Interviewer: The target is ORF079, with this sequence: MPEDFKEFSVKVWRTNSNMTQQDVADKLGVTKQSVIRWEKDSTELKGLQLYALAKLFNTEVDYIKAKKI

The starting minibinder is: MTKEEYIKKVKDSYEKLLKEYGFSPYGSSPAYEAVSFLADVAIDYVETYKKRGISDEELEEFLDEFIDWLASILKAANQ

Co-folded model of the target and the binder:
Amino acid sequence: MPEDFKEFSVKVWRTNSNMTQQDVADKLGVTKQSVIRWEKDSTELKGLQLYALAKLFNTEVDYIKAKKI
Amino acid sequence: MTKEEYIKKVKDSYEKLLKEYGFSPYGSSPAYEAVSFLADVAIDYVETYKKRGISDEELEEFLDEFIDWLASILKAANQ
């Protein structure tokens, strides 16, 4: 298995998980607008949000497109 | 602080906030489920932060965000 991994946007991970933006918002206790912002501009993702999304989608932060500071 | 002390801080903060806003670990609600999920996220982060090269200062900022996020969820649900 190649060590190089593909990363996908939040939108791709969410849709592949068969979840709406509202579903993600409910699971994380945030507003739908927060999820919309994360999908439009990955620089809005902070450490906690990024790790929460990774756990929600059953993946690792390395596989989510984000500006990791 | 040690990793174990940070984990205790996460758990203590979680329990304290649940009590403060009147949520019971014996009941199930969307707010309780969200904060429980985020507590698990925070514990996983603390368990691995040194291996990831994350500083204590960065970890403390993460934990401040975690506490604020939990409080926000519980406050909204309590209204």

All structures and binding effects here are computed predictions, not measurements.

The first step is A34->L/D44->N/Y45->T. Binder A34 grazes target residues D26 to G29, binder D44 forms a salt bridge with target K55, and binder Y45 rests against target Y51. Which way does affinity move?

Designer: Sharply downward, by prediction, so the starting design remains the parent sequence, the best so far, on which the next step builds. No reliable binding arrangement emerges. Crowding by leucine, a lost charge or a lost aromatic ring could each contribute.

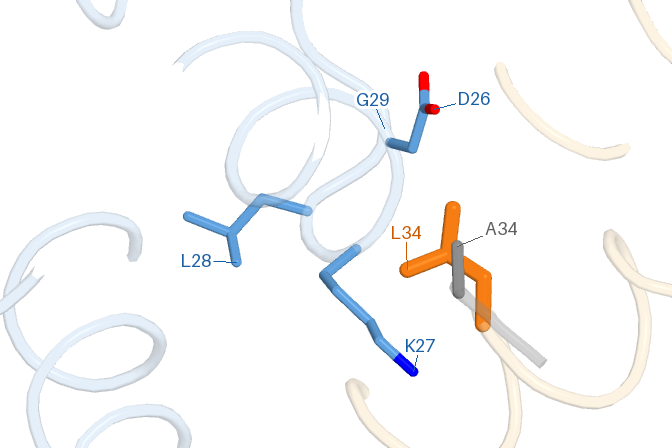
Binder edit A34->L, with the old side chain gray, the new one orange, and target D26, K27, L28 and G29 blue. Only one of the repeated predictions is pictured each time, with dashes for its possible hydrogen bonds; the text counts only contacts that most of the models share.

Interviewer: I'm tempted to drop D12->E, since D12, in the binder's first helix, has no stable target contact. Would I miss a better binder?

Designer: No, predicted binding is about the same. Glutamate keeps the charge and likewise finds no lasting partner, and the parent sequence stays.

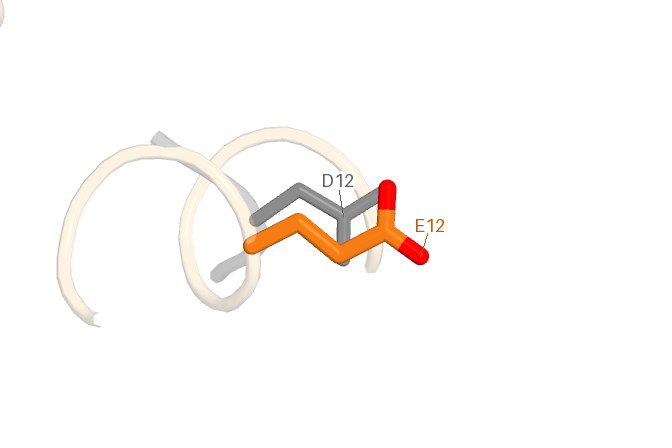
Binder edit D12->E, with no target residue near enough to show.

Interviewer: R52, in the binder's second helix, leans on target Y51 and hydrogen-bonds to it. Could R52->E boost binding?

Designer: No, it is expected to stay level, and the edit is not kept. Glutamate gives up both contacts, which suggests they contribute little.

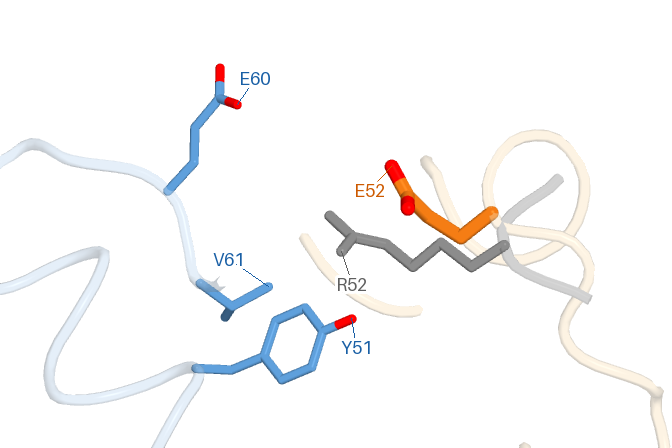
Binder edit R52->E with target Y51, E60 and V61.

Interviewer: Binder F37 nestles against target L28, A52, K55 and L56, while E65, in the binder's third helix, brushes target K46 and L48. Would F37->N/E65->D disrupt binding?

Designer: Yes, severely in the model, so the pair is discarded. N37 only grazes target K27, D65 grazes target L48, and binder D44 loses its salt bridge. A small polar residue probably covers the hydrophobic patch poorly, though this step cannot separate the edits.

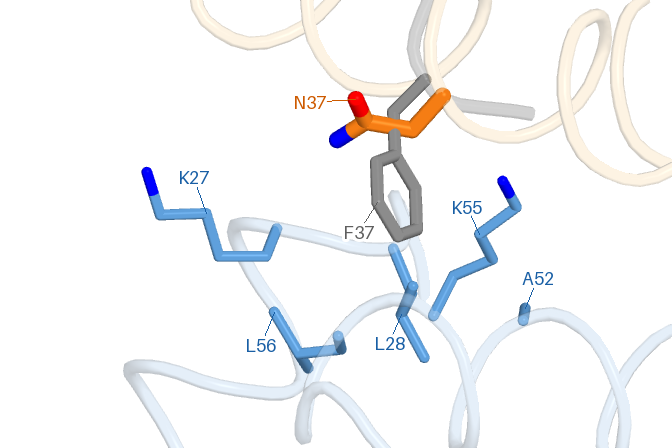
Binder edit F37->N with target K27, L28, A52, K55 and L56.

Interviewer: Binder I73 lies against target G29, and binder A76 has no lasting contact. How does binding shift, if at all, with I73->T/A76->R?

Designer: It is predicted to shift upward, and both edits enter the parent sequence. T73 stays against target G29, both new side chains hydrogen-bond to that glycine's backbone, and R76 also lies along target V30 and T31. Glycine leaves this loop's backbone accessible, which plausibly suits hydrogen-bond donors.

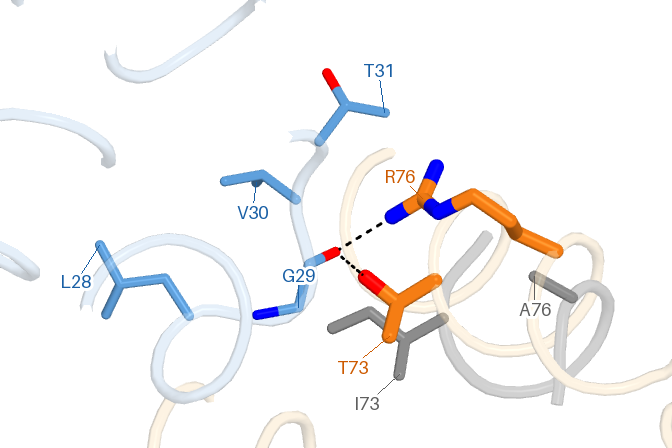
Binder edits I73->T/A76->R with target L28, G29, V30 and T31.

Interviewer: Binder D40 skims target K55, and binder V41 fits against target Y51, A52 and K55. How should D40->W/V41->Q rank against the parent sequence?

Designer: Far below it in predicted binding, and no dependable complex forms. Glutamine may put a polar group into a snug nonpolar contact, or tryptophan may be too bulky. Neither is kept.

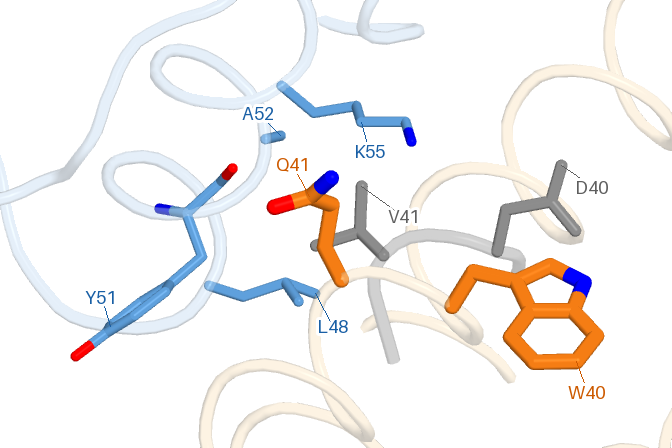
Binder edits D40->W/V41->Q with target L48, Y51, A52 and K55.

Interviewer: In the parent sequence, E65 now hydrogen-bonds to the backbone of target L48. Which way does E65->D alone move affinity?

Designer: Neither way appreciably, by prediction, so E65 stays. The shorter aspartate merely brushes target L48. That tolerance points to F37->N as the likely cause of the earlier pair's decline.

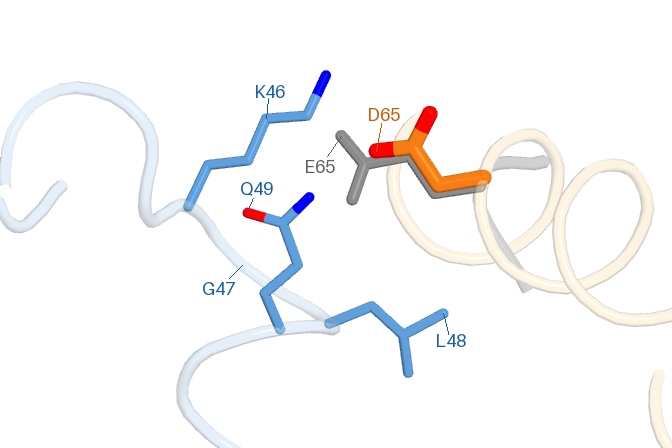
Binder edit E65->D with target K46, G47, L48 and Q49.

Interviewer: Binder D44 pairs with target K55, while binder T48 and D64 have no steady target partners. Would dropping D44->E/T48->I/D64->N mean missing a better binder?

Designer: No, modelled binding is about the same, so it can go. E44 keeps the salt bridge and also presses against target K55, I48 grazes target Y51, and N64 stays uninvolved. Either acid seems to serve at binder position 44.

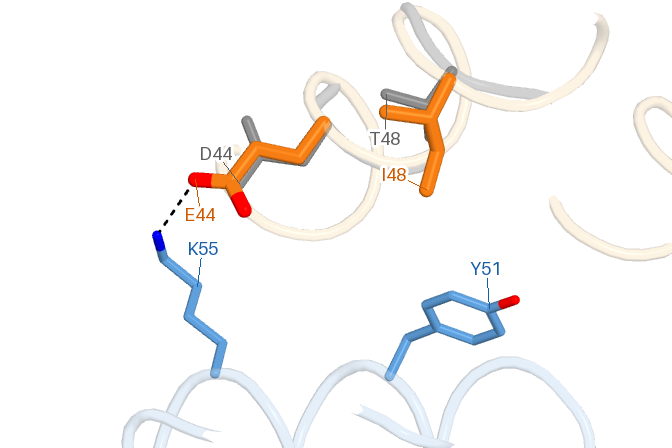
Binder edits D44->E/T48->I with target Y51 and K55.

Interviewer: Binder A34 lightly meets target D26 to G29, and binder F37 covers target L28, K55 and L56. Could A34->V/F37->P boost binding?

Designer: No, it is predicted to reduce binding greatly and is set aside. The binder finds no convincing placement. Proline removes the aromatic ring and probably distorts the second helix, while valine may add crowding.

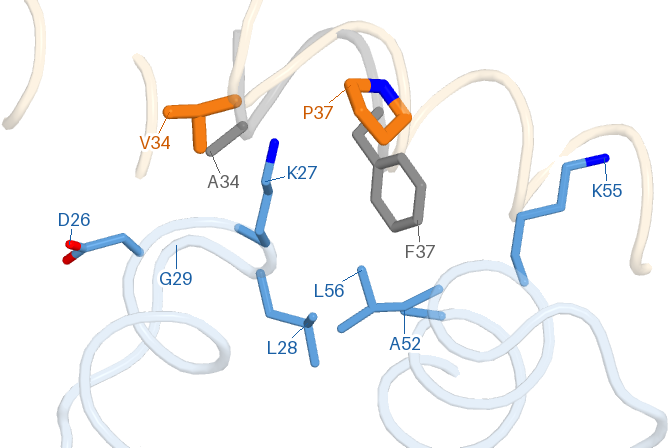
Binder edits A34->V/F37->P with target D26 to G29, A52, K55 and L56.

Interviewer: Binder D44 has its bridge to target K55, binder loop residue I54 skims target Y51, and binder I67 has no stable target contact. Would D44->E/I54->V/I67->K disrupt binding?

Designer: No, computed binding looks undisturbed, and the parent sequence stands. E44 again pairs with and leans on target K55, while V54 and K67 make no lasting contact. Nearby contacts rearrange, but the preserved charge pair may help explain the even result.

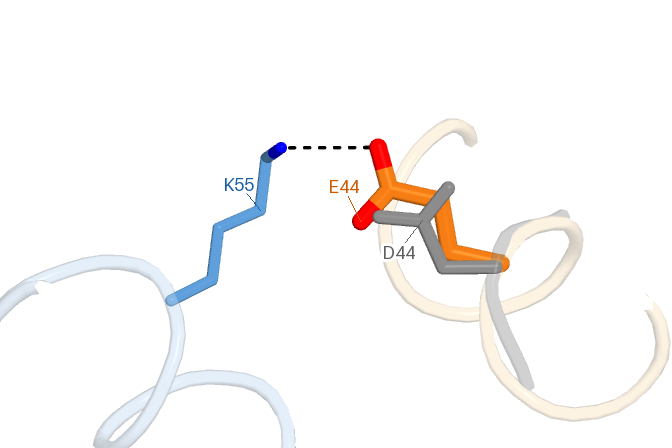
Binder edit D44->E with target K55.

Interviewer: Binder F37 covers target L28, K55 and L56, binder L38 grazes target L28 and A52, and binder R52 meets target Y51 and forms a salt bridge with target E60. How does binding shift with F37->Y/L38->M/R52->K?

Designer: It hardly shifts in the prediction, so nothing is carried forward. Y37 covers the same patch plus target K27 and A52, hydrogen-bonding to the backbone of target A52 and L56. M38 reaches target L48 and A52, and K52 keeps the bridge. However, binder W69 loses its hold on target L28 and V30, so gains and losses may cancel.

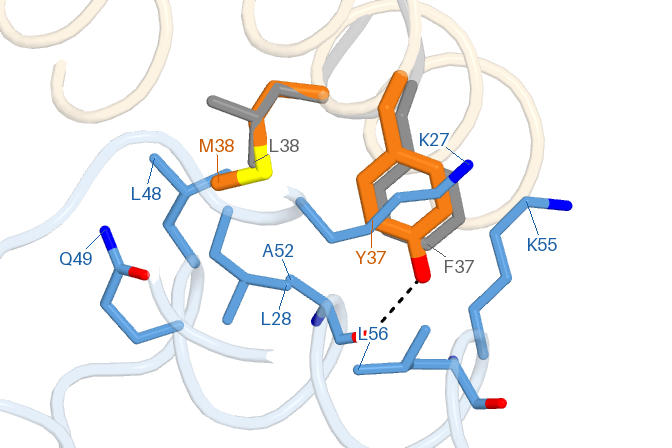
Binder edits F37->Y/L38->M with target K27, L28, L48, A52, K55 and L56.

Interviewer: Binder R76 hydrogen-bonds to the backbone of target G29 and lies along V30 and T31. Where should R76->F rank?

Designer: Below the parent sequence in predicted binding, so arginine stays. Phenylalanine makes no steady contact. Its ring cannot donate that hydrogen bond, supporting the idea that arginine's reach and polar tip matter here.

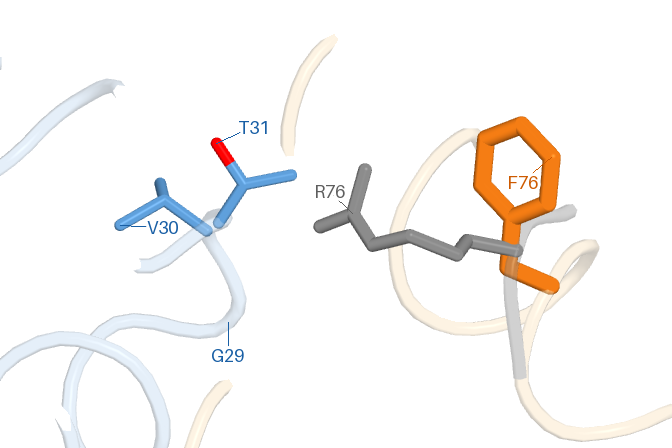
Binder edit R76->F with target G29, V30 and T31.

Interviewer: F37->L replaces the binder's ring against target L28, K55 and L56. In which direction does affinity go?

Designer: Downward, by prediction, so F37 is retained. Leucine contacts target L28, A52 and K55 but misses L56, and binder R76 loses contact with target T31. Hydrophobicity alone seems insufficient; the patch probably prefers a broad ring.

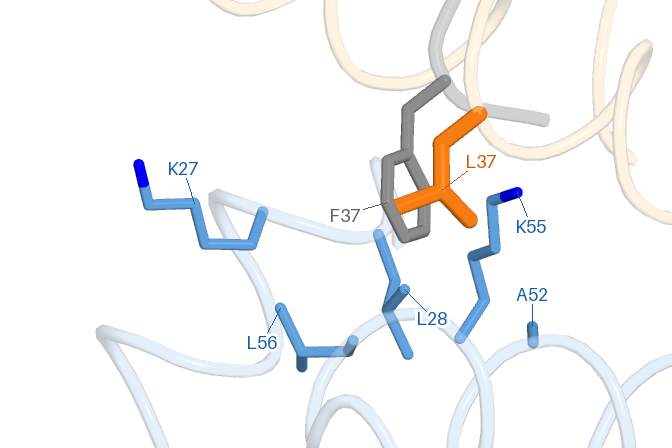
Binder edit F37->L with target K27, L28, A52, K55 and L56.

Interviewer: I'm tempted to drop Y14->R/Y49->Q/E58->K, since none of those binder residues steadily touches the target. Would I miss a better binder?

Designer: Yes, it is predicted to bind better and becomes the parent sequence. Q49 brushes target Y51, while R14 and K58 have no lasting target contact. Binder E65 settles against target L48, but binder R52 and F62 lose some packing. These contacts don't explain the gain, and no single edit can be credited.

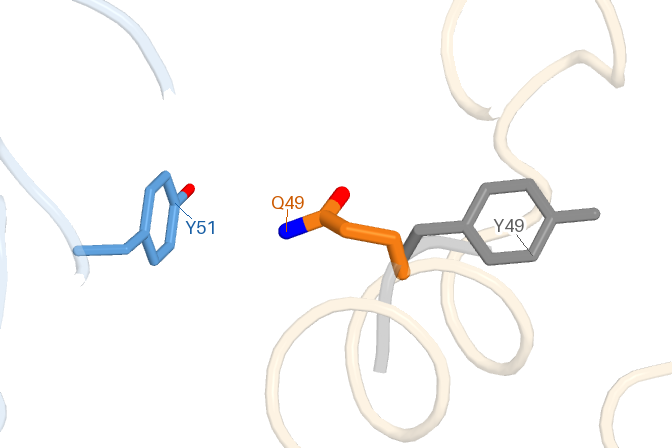
Binder edit Y49->Q with target Y51.

Interviewer: Binder L38 makes only glancing contact with target L28 and A52. Could L38->K boost binding?

Designer: No, expected binding falls steeply, and leucine stays. No trustworthy bound arrangement appears. Despite its light contacts, this position faces nonpolar surface, where burying a charge is probably costly.

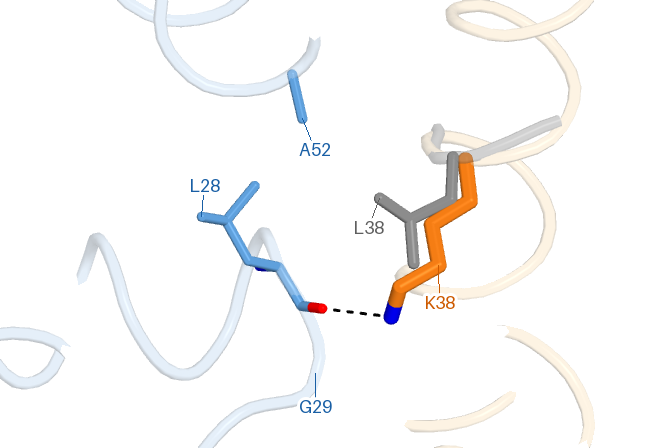
Binder edit L38->K with target L28, G29 and A52.

Interviewer: L38->W/T73->L replaces that same leucine and the binder threonine that hydrogen-bonds to target G29. Would it disrupt binding?

Designer: Yes, the predicted loss is large, so neither is kept. The new tryptophan contacts target L28, L48, Q49 and A52 and hydrogen-bonds to the L28 backbone, while binder W69 loses its own bond there. L73 still touches target G29, without the hydrogen bond. Competition between the tryptophans, the missing hydroxyl, or both may be responsible.

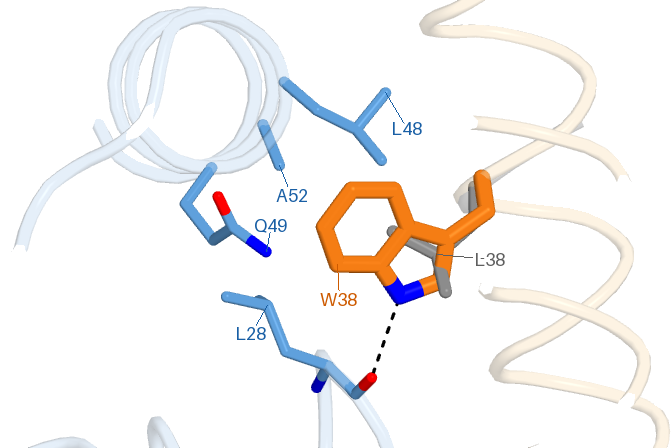
Binder edit L38->W with target L28, L48, Q49 and A52.

Interviewer: Binder W69 hydrogen-bonds to the backbone of target L28 and sits against target V30, W38, L48 and Q49. Binder L38 skims target L28 and A52, and binder R76 holds target G29 to T31. How should L38->I/W69->T/R76->E rank?

Designer: Below the parent sequence in modelled binding, so it is dropped. I38 and T69 each rest only on target L48, and E76 has no steady contact. Losing the large ring and both backbone hydrogen bonds is a plausible cause, though each edit's share is unknown.

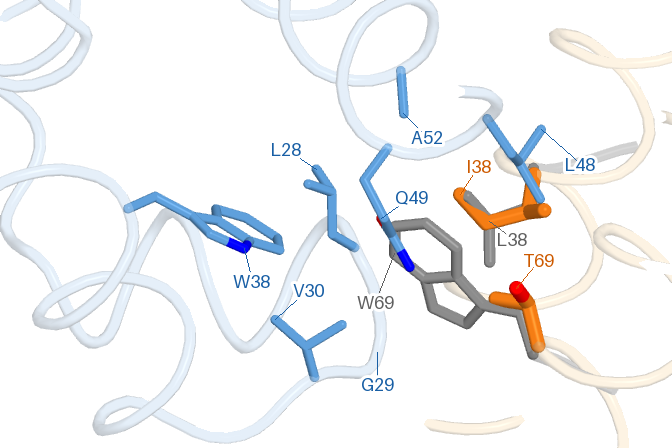
Binder edits L38->I/W69->T with target L28, V30, W38, L48, Q49 and A52.

Interviewer: Binder Y45 rests on target Y51, and binder E65 touches target L48 and hydrogen-bonds to its backbone. Which way does Y45->R/E65->S move affinity?

Designer: Strongly downward in the prediction, leaving the parent sequence unchanged. R45 still meets target Y51 and adds a hydrogen bond, while S65 only grazes target L48. Since E65->D gives up the backbone bond without evident cost, I suspect the lost tyrosine ring, but neither edit is isolated.

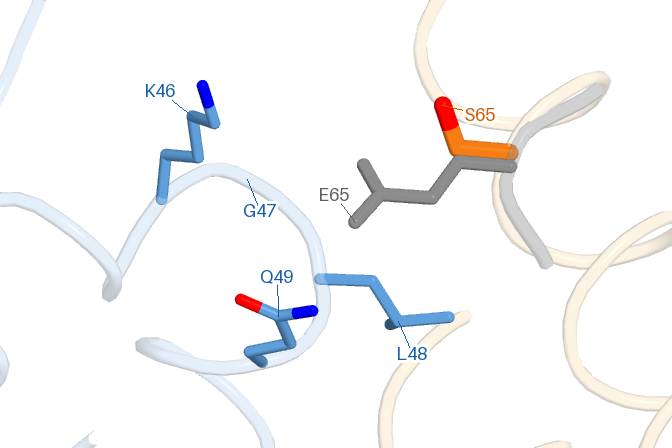
Binder edit E65->S with target K46, G47, L48 and Q49.

Interviewer: F62, in the binder's third helix, leans on target L48. Would dropping F62->I mean missing a better binder?

Designer: Yes, keep it; predicted binding improves. I62 still meets target L48, binder Y45 now reaches that leucine too, and binder W69 gains target A52 while losing target W38. The smaller branched side chain may let its neighbours settle more closely.

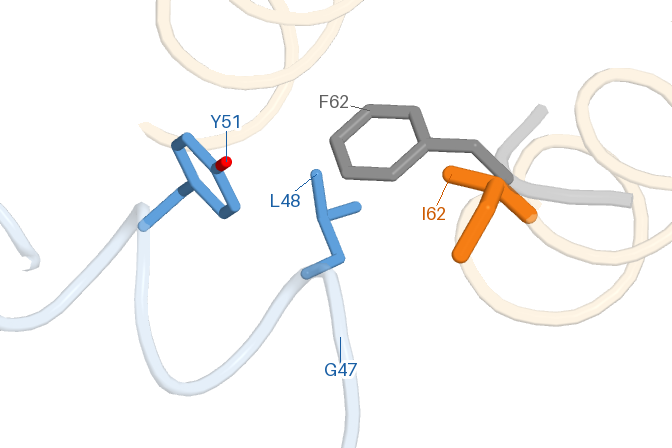
Binder edit F62->I with target G47, L48 and Y51.

Interviewer: Which design is best overall?

Designer: The one carrying I73->T/A76->R, Y14->R/Y49->Q/E58->K and F62->I. It is predicted to bind far better than the start, with a confidently modelled interface. Its sequence is: MTKEEYIKKVKDSREKLLKEYGFSPYGSSPAYEAVSFLADVAIDYVETQKKRGISDEKLEEILDEFIDWLASTLKRANQ

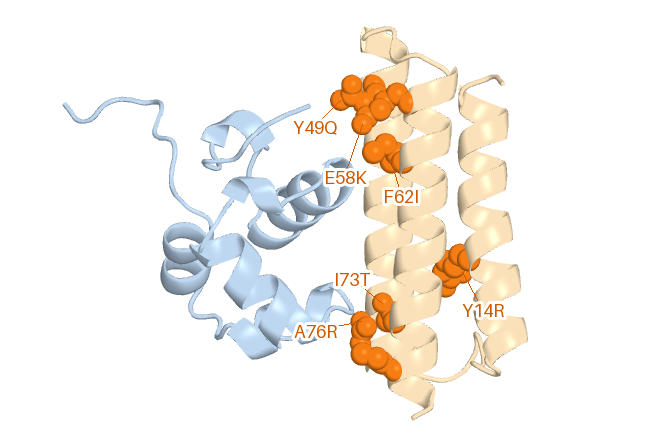
The final complex, with the target pale blue, the binder pale orange, and side chains that differ from the start as orange spheres.

Interviewer: What does this target want from a binder?

Designer: The predictions favor a hydrophobic centre with polar anchors around it. On the binder's second helix, that means an aromatic ring at 37 over target L28, K55 and L56, and a moderately sized nonpolar residue at 38. Combined edits also suggest keeping compact V41 against target L48, Y51, A52 and K55, an acid at 44 for target K55, and Y45 against target L48 and Y51. Binder Q49 hydrogen-bonds to target Y51 in the final model, though its own contribution is uncertain.

On the third helix, they favor isoleucine at 62, which joins binder F66 on target L48, and tryptophan at 69, which combines broad packing with a bond to the target L28 backbone. Donors at 73 and 76, here threonine and arginine, suit the backbone of target G29.

They disfavor leucine at binder position 37, lysine at 38 and phenylalanine at 76. With less certainty, because other edits accompany them, they also argue against asparagine or proline at 37, larger residues at 34, tryptophan at 38, a polar residue at 41, and removing the rings at 45 or 69.